A binder to this site on bacterial peptide deformylase faces a mixed chemical problem: carboxylate side chains, nonpolar patches and exposed backbone lie close together. Polar groups buried there need partners to replace the water they lose, while nonpolar groups must fit the available space.

Target sequence: MSLLNIRVYPDPILKEKIPESNIADEQLIKYFKIMPEIMYDNNGAGLAAPQIGIKERIITLDVGDGLLFMINPIIVEKSKEEETDEEGCLSVPGTYLDIIRSKSVTVEYYDEKLKKRSKKLKELAARAVQHEIDHLNGIIILDRVDRKTRLKAEMEYMDYIKKRY

Starting binder, a 122-residue nanobody: EVQLQASGGGLVQAGGSLRLSCAASGSNFLITSWAWYRQSPGKERELVAKSSPRGTEYADSVKGRFTISNDAAKNTVDLQMNSLKPEDTAVYYCNAELAVLAARRRSGSNVWGQGTQVTVSS

Structure prediction before any mutation:
């Protein structure tokens, strides 16, 4: 297999809001075989389809308690309690930023059997799902910090990328 | 930050057994894979065993004799070493790969423990 390339900032696909996936399309479940492998091979707790060039609203998550596969995930409830913690991203390698997230969320989605599900996620799983849904809306961690922090992070990121390429 | 503490090394007669352990400590981290490496004097560090969501893998030289296992609740990994040979003599290092989402700037996504000496006498 050729490299399974993660798309990295500033790739335009990372800025796109991805349209709702067609649940009637049974071909979507092929990503259940593909996305988890890419996620695990890259040490991801999550992966969103646009990060590998696929324009579908599909994410995978595994925070140590089993794989979740979600088509058209929508957060329908967020806790008032929030937590700030450092996040990295496969699409912004070498960059780590303090990101505020809700401590728990309820997500509605379609699973790998194309059945509608609802799940309350907490702690790292809540952070992960919010991170991955951001990717579906064209939002990366650089978009979640103030402008001064973003500019510093972008400068450091561009230096990091130059040294690798 | 995340730290790994390895233990269980020592001196053993050929044919004997040892169990190495490695514990991770710190806050707000997720380990995605564990590995044991070893390094003999004058040689490069080599992979001994790896445990990841994709399964386990072993160096050919230890297959059938060594078993890697981990406990996600305790954030520990063990290496059970049976039928030890003098050529297994090395410093053994545990390694953990962290989920990139939960990695830290200081530690990155790849964390190493201190080495623990295993010496197998003939």
């Amino acid at each position: 297999m050729s490299l399974l390339n993660i798309r990295v900032y500033p790739d335009p696909i990372l800025k796109e809001k991805i349209p709702e996936s067609n649940i009637a399309d049974e071909q979507l479940i092929k990503y259940f075989k593909i996305m988890p492998e890419i996620m695990y091979d890259n040490n991801g707790a999550g992966l969103a389809a646009p990060q590998i060039g696929i324009k579908e609203r599909i994410i995978t998550l595994d925070v140590g308690d089993g794989l979740l596969f979600m088509i058209n995930p929508i957060i329908v409830e967020k806790s008032k309690e929030e937590e700030t913690d450092e996040e990295g991203c496969l699409s912004v390698p070498g960059t780590y930023l303090d990101i505020i997230r809700s401590k728990s969320v309820t997500v509605e989605y379609y699973d790998e059997k194309l059945k509608k599900r609802s799940k309350k996620l907490k702690e790292l799983a809540a952070r992960a799902v919010q991170h991955e849904i951001d990717h579906l809306n064209g939002i990366i961690i650089l978009d979640r910090v103030d402008r001064k922090t973003r500019l510093k992070a972008e400068m450091e990121y561009m230096d990091y990328i130059k040294k690798r390429y | 930050e995340v730290q790994l503490q390895a233990s269980g090394g020592g001196l053993v007669q050929a044919g004997g057994s040892l169990r190495l352990s490695c514990a991770a400590s710190g806050s707000n981290f997720l380990i995605t894979s564990w590995a044991w490496y070893r390094q003999s004097p004058g040689k490069e560090r080599e992979l001994v065993a790896k445990s990841s969501p994709r399964g386990t893998e072993y160096a050919d030289s230890v297959k059938g004799r060594f078993t890697i296992s981990n406990d996600a609740a305790k954030n520990t990994v063990d290496l059970q070493m049976n039928s030890l040979k003098p050529e297994d003599t090395a410093v053994y290092y545990c390694n953990a790969e962290l989920a990139v989402l939960a990695a830290r700037r200081r530690s990155g996504s790849n964390v190493w423990g201190q080495g623990t000496q295993v010496t197998v006498s003939s």

Residues are numbered sequentially along each chain, not by an antibody scheme. All structures and outcomes here come from computational prediction of the interface, not from measurement. Each mutant is built on and compared with the reference, the best design up to that point.

## Mutant 1: R104K and S109V

The R104K/S109V mutant, set against the starting design, is predicted to be a stronger binder. In CDR3, Lys104 keeps the arginine's salt bridge to target Asp85 but gives up its hydrogen bond to the Glu86 backbone. Ser109 only grazes target Tyr96, whereas Val109 rests against Asn43. Added packing with the charge pair preserved may explain the gain, though neither replacement is isolated. Both are carried forward.

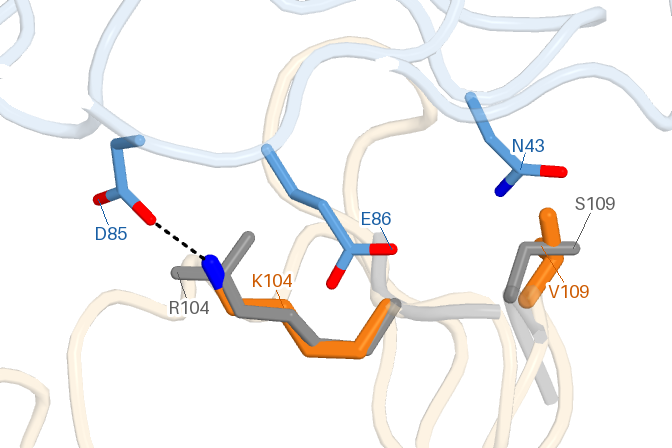
R104K and S109V with target Asn43, Asp85 and Glu86, with old side chains gray, new ones orange and target residues blue. The close-ups each come from a single predicted structure, whose polar contacts are dashed; some don't hold up in repeat predictions, and the text doesn't count them.

## Mutant 2: P53I and L98V

With P53I and L98V installed, the binder is expected to prove superior. Ile53 in CDR2 lies against target Tyr40, as the proline does, and position 98 in CDR3 still only brushes Asn43. Elsewhere, binder Ala102 and Ala103 gain packing against target Leu124 and Tyr96, and binder Arg105 gains a backbone hydrogen bond to Glu86, while Val109 leaves Asn43. The benefit may therefore come from a resettled CDR3. This mutant becomes the reference.

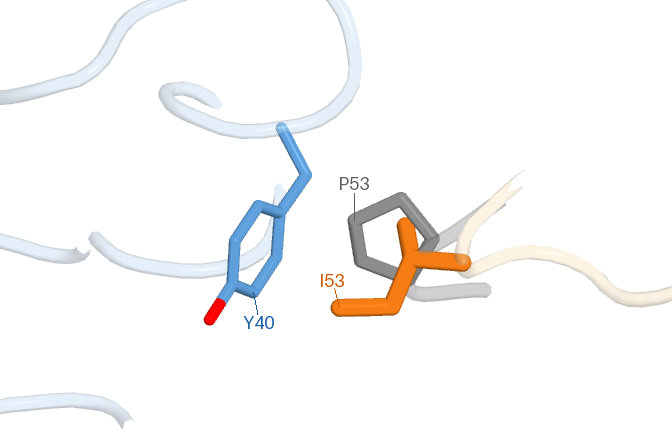
P53I with target Tyr40.

## Mutant 3: N28Y and L30Q

Under N28Y and L30Q, both in CDR1, the predicted affinity moves downward. Asn28 hydrogen-bonds to target Glu83 and Asp85; Tyr28 keeps only the Glu83 bond, while contacting Glu123 and Leu124. Leu30 lies against target Val63 and Leu124; Gln30 trades Leu124 for Gly64 and a hydrogen bond to the Asp62 backbone. The new contacts, including a salt bridge from binder Arg105 to target Glu86, apparently fail to repay the lost Asp85 bond and leucine packing. The reference stands.

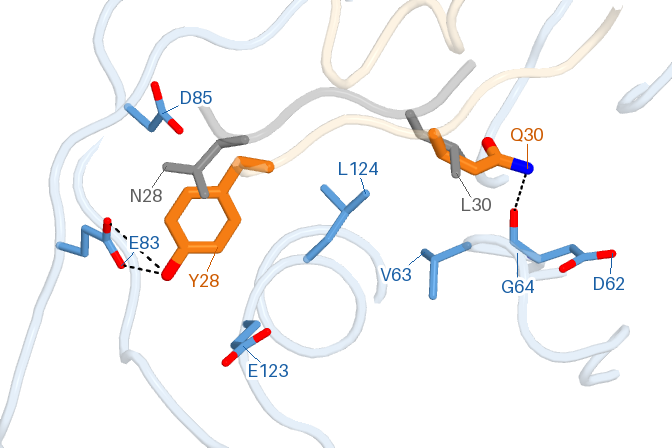
N28Y and L30Q with target Asp62, Val63, Glu83, Asp85 and Leu124.

## Mutant 4: N28K and L30N

Due to N28K and L30N, the modelled interaction is severely undermined. Lys28 forms a salt bridge with target Glu83 but loses Asp85. Asn30 touches target Val63 and bonds to its backbone, but loses Leu124. In CDR3, backbone hydrogen bonds from Val100 to target Gly88 and from Arg105 to target Glu86 also disappear, suggesting that the disturbance spreads between loops. Neither replacement is kept.

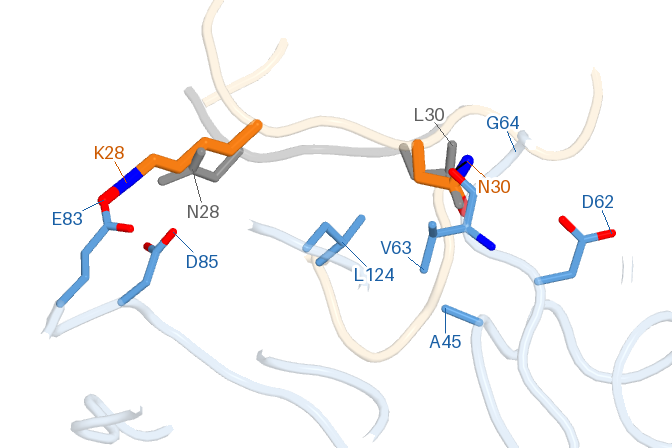
N28K and L30N with target Val63, Glu83, Asp85 and Leu124.

## Mutant 5: A103M and R105H

The A103M/R105H mutant is predicted to be a far weaker binder than the reference, and cannot be placed reliably on the target. In the reference, Ala103 and Arg105 both contact target Tyr96. Arg105 also hydrogen-bonds to the Tyr96 backbone and to Glu86, and forms a salt bridge with Glu156. Histidine, shorter and mostly neutral, is unlikely to sustain this network, and methionine may crowd the loop. The pair is discarded.

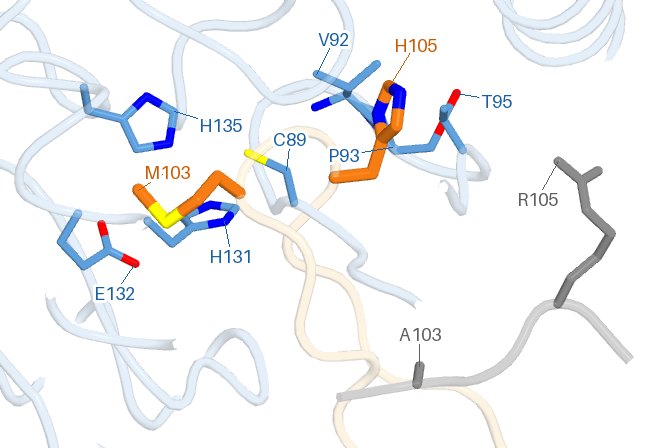
A103M and R105H, overlaid on the reference pose, with target Cys89, His131, Glu132 and His135.

## Mutant 6: I53F and K104Y

With I53F and K104Y installed, the binder is expected to prove greatly inferior, and its position is uncertain. Tyrosine cannot reproduce the salt bridge from Lys104 to target Asp85, and phenylalanine may fit target Tyr40 less well than isoleucine does. Either could be responsible, and the reference is unchanged.

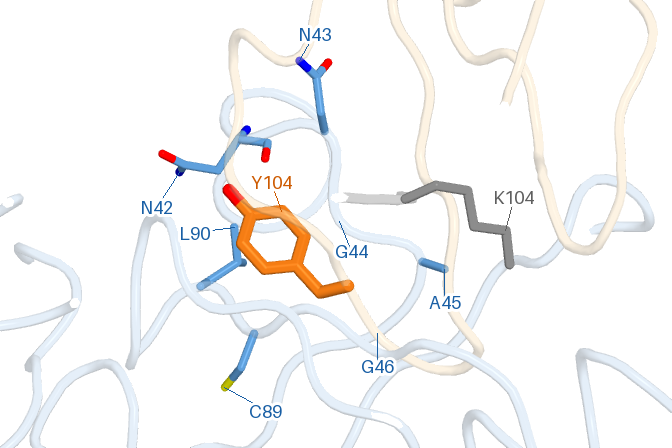
K104Y, overlaid on the reference pose, with target Asn43, Gly44, Cys89 and Leu90.

## Mutant 7: N28A and L101I

Under N28A and L101I, the computed affinity falls steeply. Ala28 loses both carboxylate hydrogen bonds and only skims target Asp85. In CDR3, Leu101 sits among target Ala45, Glu87, Ala128 and His131, with a backbone hydrogen bond to Gly88. Ile101 retains most of this but exchanges Ala45 for Arg127. The lost CDR1 bonds, a poorer fit of the β-branched side chain, or both may account for the drop. The reference holds.

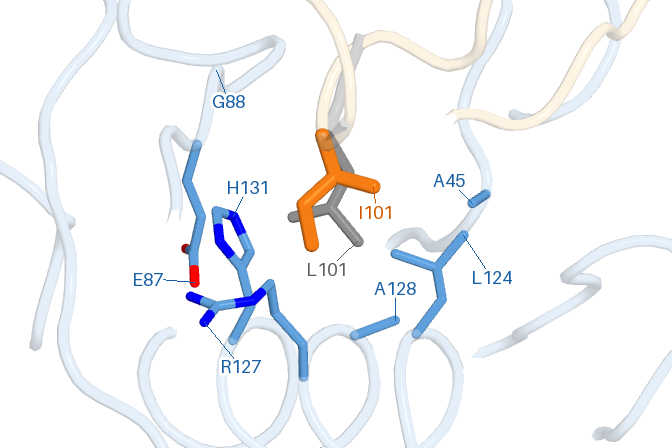
L101I with target Ala45, Glu87, Gly88, Arg127, Ala128 and His131.

## Mutant 8: L101H and K104W

Due to L101H and K104W, the predicted interaction is greatly weakened, and no dependable binding mode emerges. Histidine brings a polar ring to the pocket that Leu101 fills, and tryptophan removes the charge facing target Asp85. Both are plausible causes, and neither is retained.

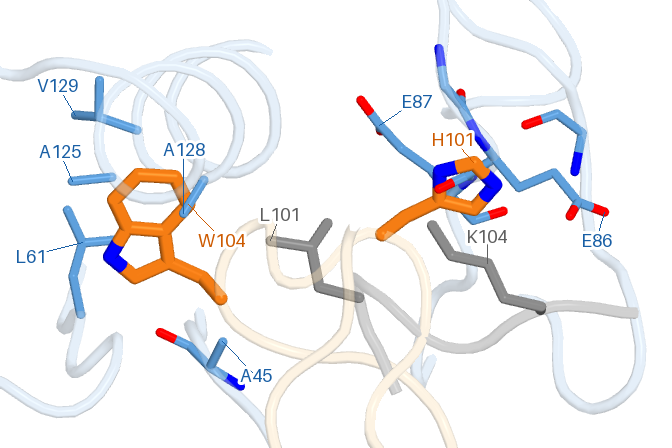
L101H and K104W, overlaid on the reference pose, with target Ala45, Asp85, Glu87 and Ala128.

## Mutant 9: E97Q and A102G

The E97Q/A102G mutant, compared with the reference, is predicted to bind more strongly. Both CDR3 positions nevertheless lose contacts: Gln97 lacks the glutamate's hydrogen bond to target Asn43, and Gly102 gives up target Leu124, merely grazing Glu86. Binder Leu30 also leaves Leu124. New hydrogen bonds appear instead, from binder Ser27 to target Asp85 and from binder Val98, through the backbone, to target Asn43. Removing a negative charge near an acidic surface may help, as may glycine's backbone freedom. This mutant becomes the reference.

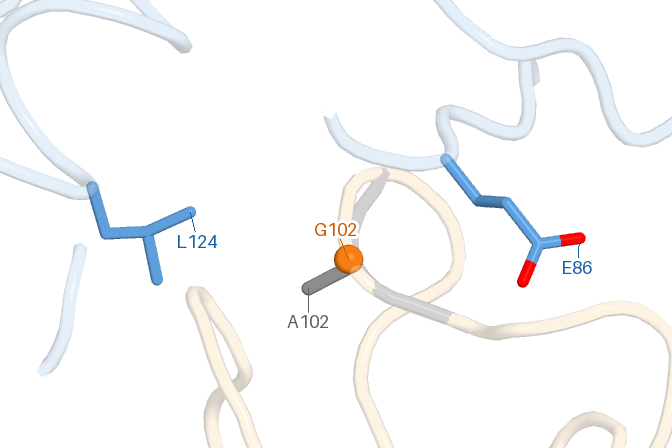
A102G with target Glu86 and Leu124.

## Mutant 10: L30I and R105Y

With L30I and R105Y installed, the binder is expected to prove far inferior, and its placement is unreliable. Isoleucine preserves the nonpolar character that Leu30 presents to target Val63 but changes its shape. Tyrosine cannot replace the salt bridge from Arg105 to target Glu156, which seems the larger chemical loss. The reference stays.

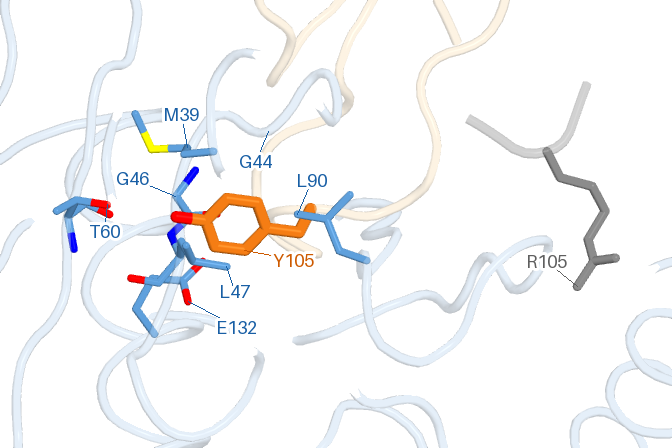
R105Y, overlaid on the reference pose, with target Gly44, Gly46, Leu90 and Glu132.

## Mutant 11: V98A and R105L

Under V98A and R105L, the modelled affinity drops sharply, leaving no well-defined complex. Val98 bonds to target Asn43 through the backbone, which alanine could in principle also do. Leucine offers neither charge nor side-chain hydrogen bonds, so the loss of Arg105 is the likelier cause. Neither replacement is adopted.

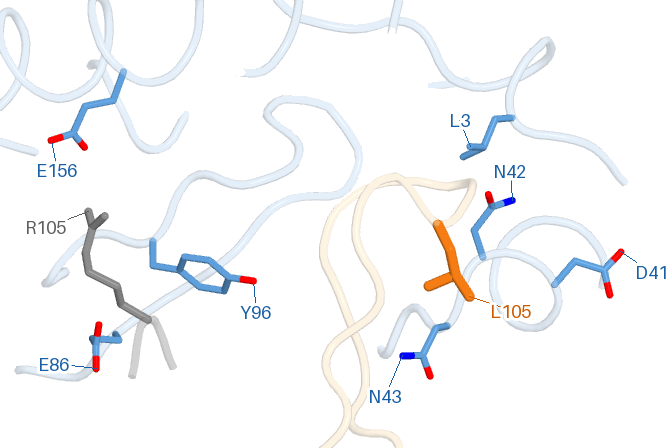
R105L, overlaid on the reference pose, with target Glu86, Tyr96 and Glu156.

## Mutant 12: F29R and L101I

Due to F29R and L101I, the computed interaction is badly undermined, and the binding mode is in doubt. Phe29 in CDR1 has only marginal contact with target Leu124, so its contacts explain little, though it may support the loop internally. L101I also occurs in mutant 7, which casts suspicion on isoleucine in the pocket without isolating it. The reference is retained.

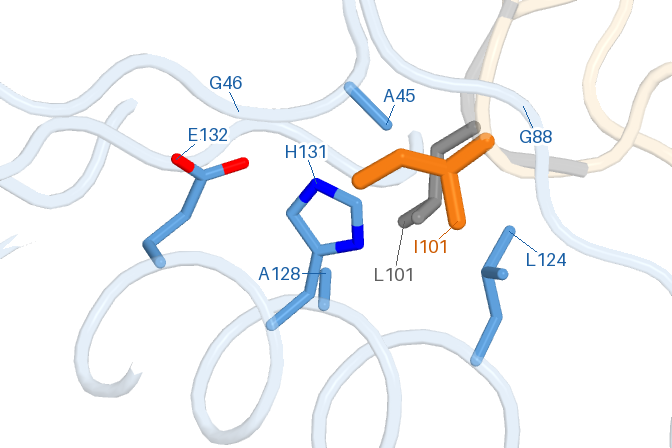
L101I with target Ala45, Gly88, Ala128 and His131.

## Mutant 13: N28M and L30Q

The N28M/L30Q mutant is predicted to be a much weaker binder than the reference, with no trustworthy pose. Methionine cannot donate the hydrogen bonds that Asn28 gives target Glu83 and Asp85, and glutamine sets a polar amide beside target Val63. The pair probably mismatches both surfaces and is not kept.

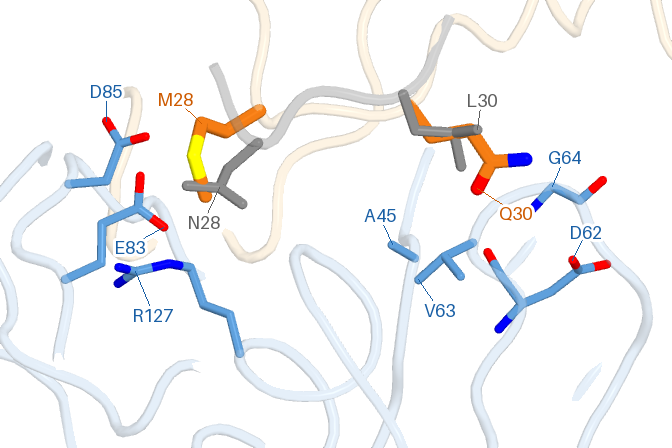
N28M and L30Q, overlaid on the reference pose, with target Val63, Glu83 and Asp85.

## Mutant 14: L30T and R105W

With L30T and R105W installed, the binder is expected to prove much poorer, and it finds no reliable position. Threonine offers target Val63 less nonpolar surface than leucine. Tryptophan could contact target Tyr96 but, like the histidine, tyrosine and leucine tried at 105, is a poor partner for Glu156. The reference remains.

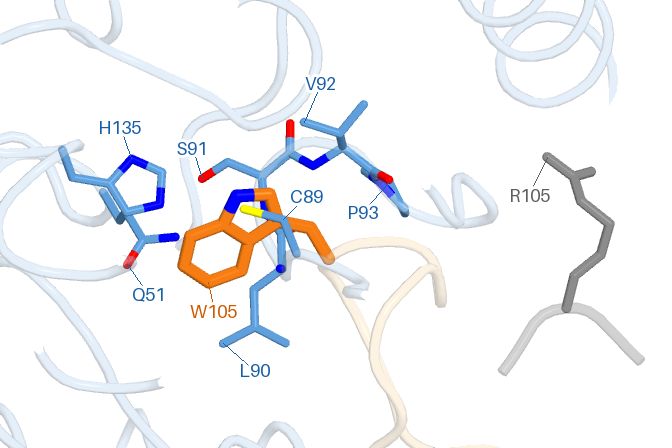
R105W, overlaid on the reference pose, with target Cys89, Leu90, Val92 and His135.

## Mutant 15: L30K and L101F

Under L30K and L101F, the predicted affinity moves far downward, and the complex is poorly determined. Lysine places a charge at the nonpolar contact with target Val63, while phenylalanine may be too broad for the space between target Ala45 and His131. Neither is carried forward.

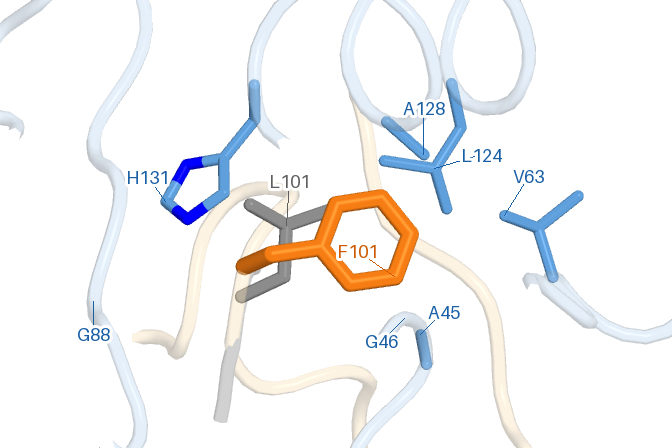
L101F with target Ala45, Gly88, Ala128 and His131.

## Overall design and site preferences

The best design is mutant 9, which carries P53I, E97Q, L98V, A102G, R104K and S109V. It is predicted to bind far better than the starting design, with a confidently modelled interface.

Final sequence: EVQLQASGGGLVQAGGSLRLSCAASGSNFLITSWAWYRQSPGKERELVAKSSIRGTEYADSVKGRFTISNDAAKNTVDLQMNSLKPEDTAVYYCNAQVAVLGAKRRSGVNVWGQGTQVTVSS

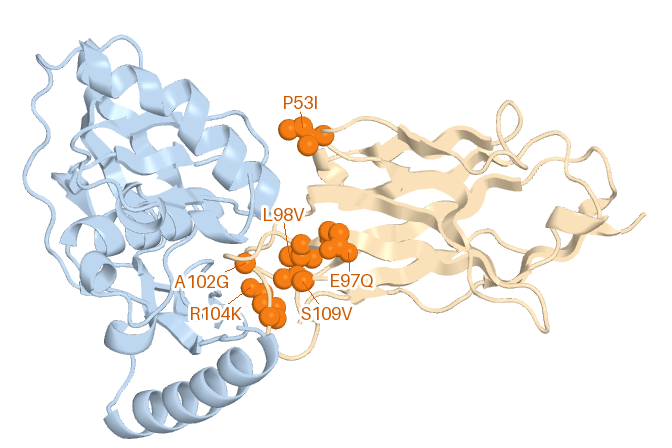
The final complex, with the target pale blue, the binder pale orange and side chains that differ from the start as orange spheres.

The predictions favor an interface centered on CDR3. Binder Val100 makes backbone hydrogen bonds to target Asn43 and Gly88 and contacts Cys89 and Leu90, while leucine at 101 fills the neighboring pocket. Positive side chains at 104 and 105 pair with target Asp85 and Glu156, and Arg105 also engages Tyr96. CDR1 supplies small hydrogen-bond donors, Ser27 and Asn28, for the Glu83/Asp85 patch, and Leu30 for Val63. CDR2 sets Ile53 against target Tyr40 and Arg54 against Asp41. Neutral glutamine at 97 and glycine at 102 are favored as a pair.

The predictions disfavor replacing Asn28, Leu30 or Arg105, introducing rings or β-branching at 101, and exchanging the charge at 104 for an aromatic group. Because every mutant carries two replacements, these preferences are inferred from recurring patterns and are not established for any single position.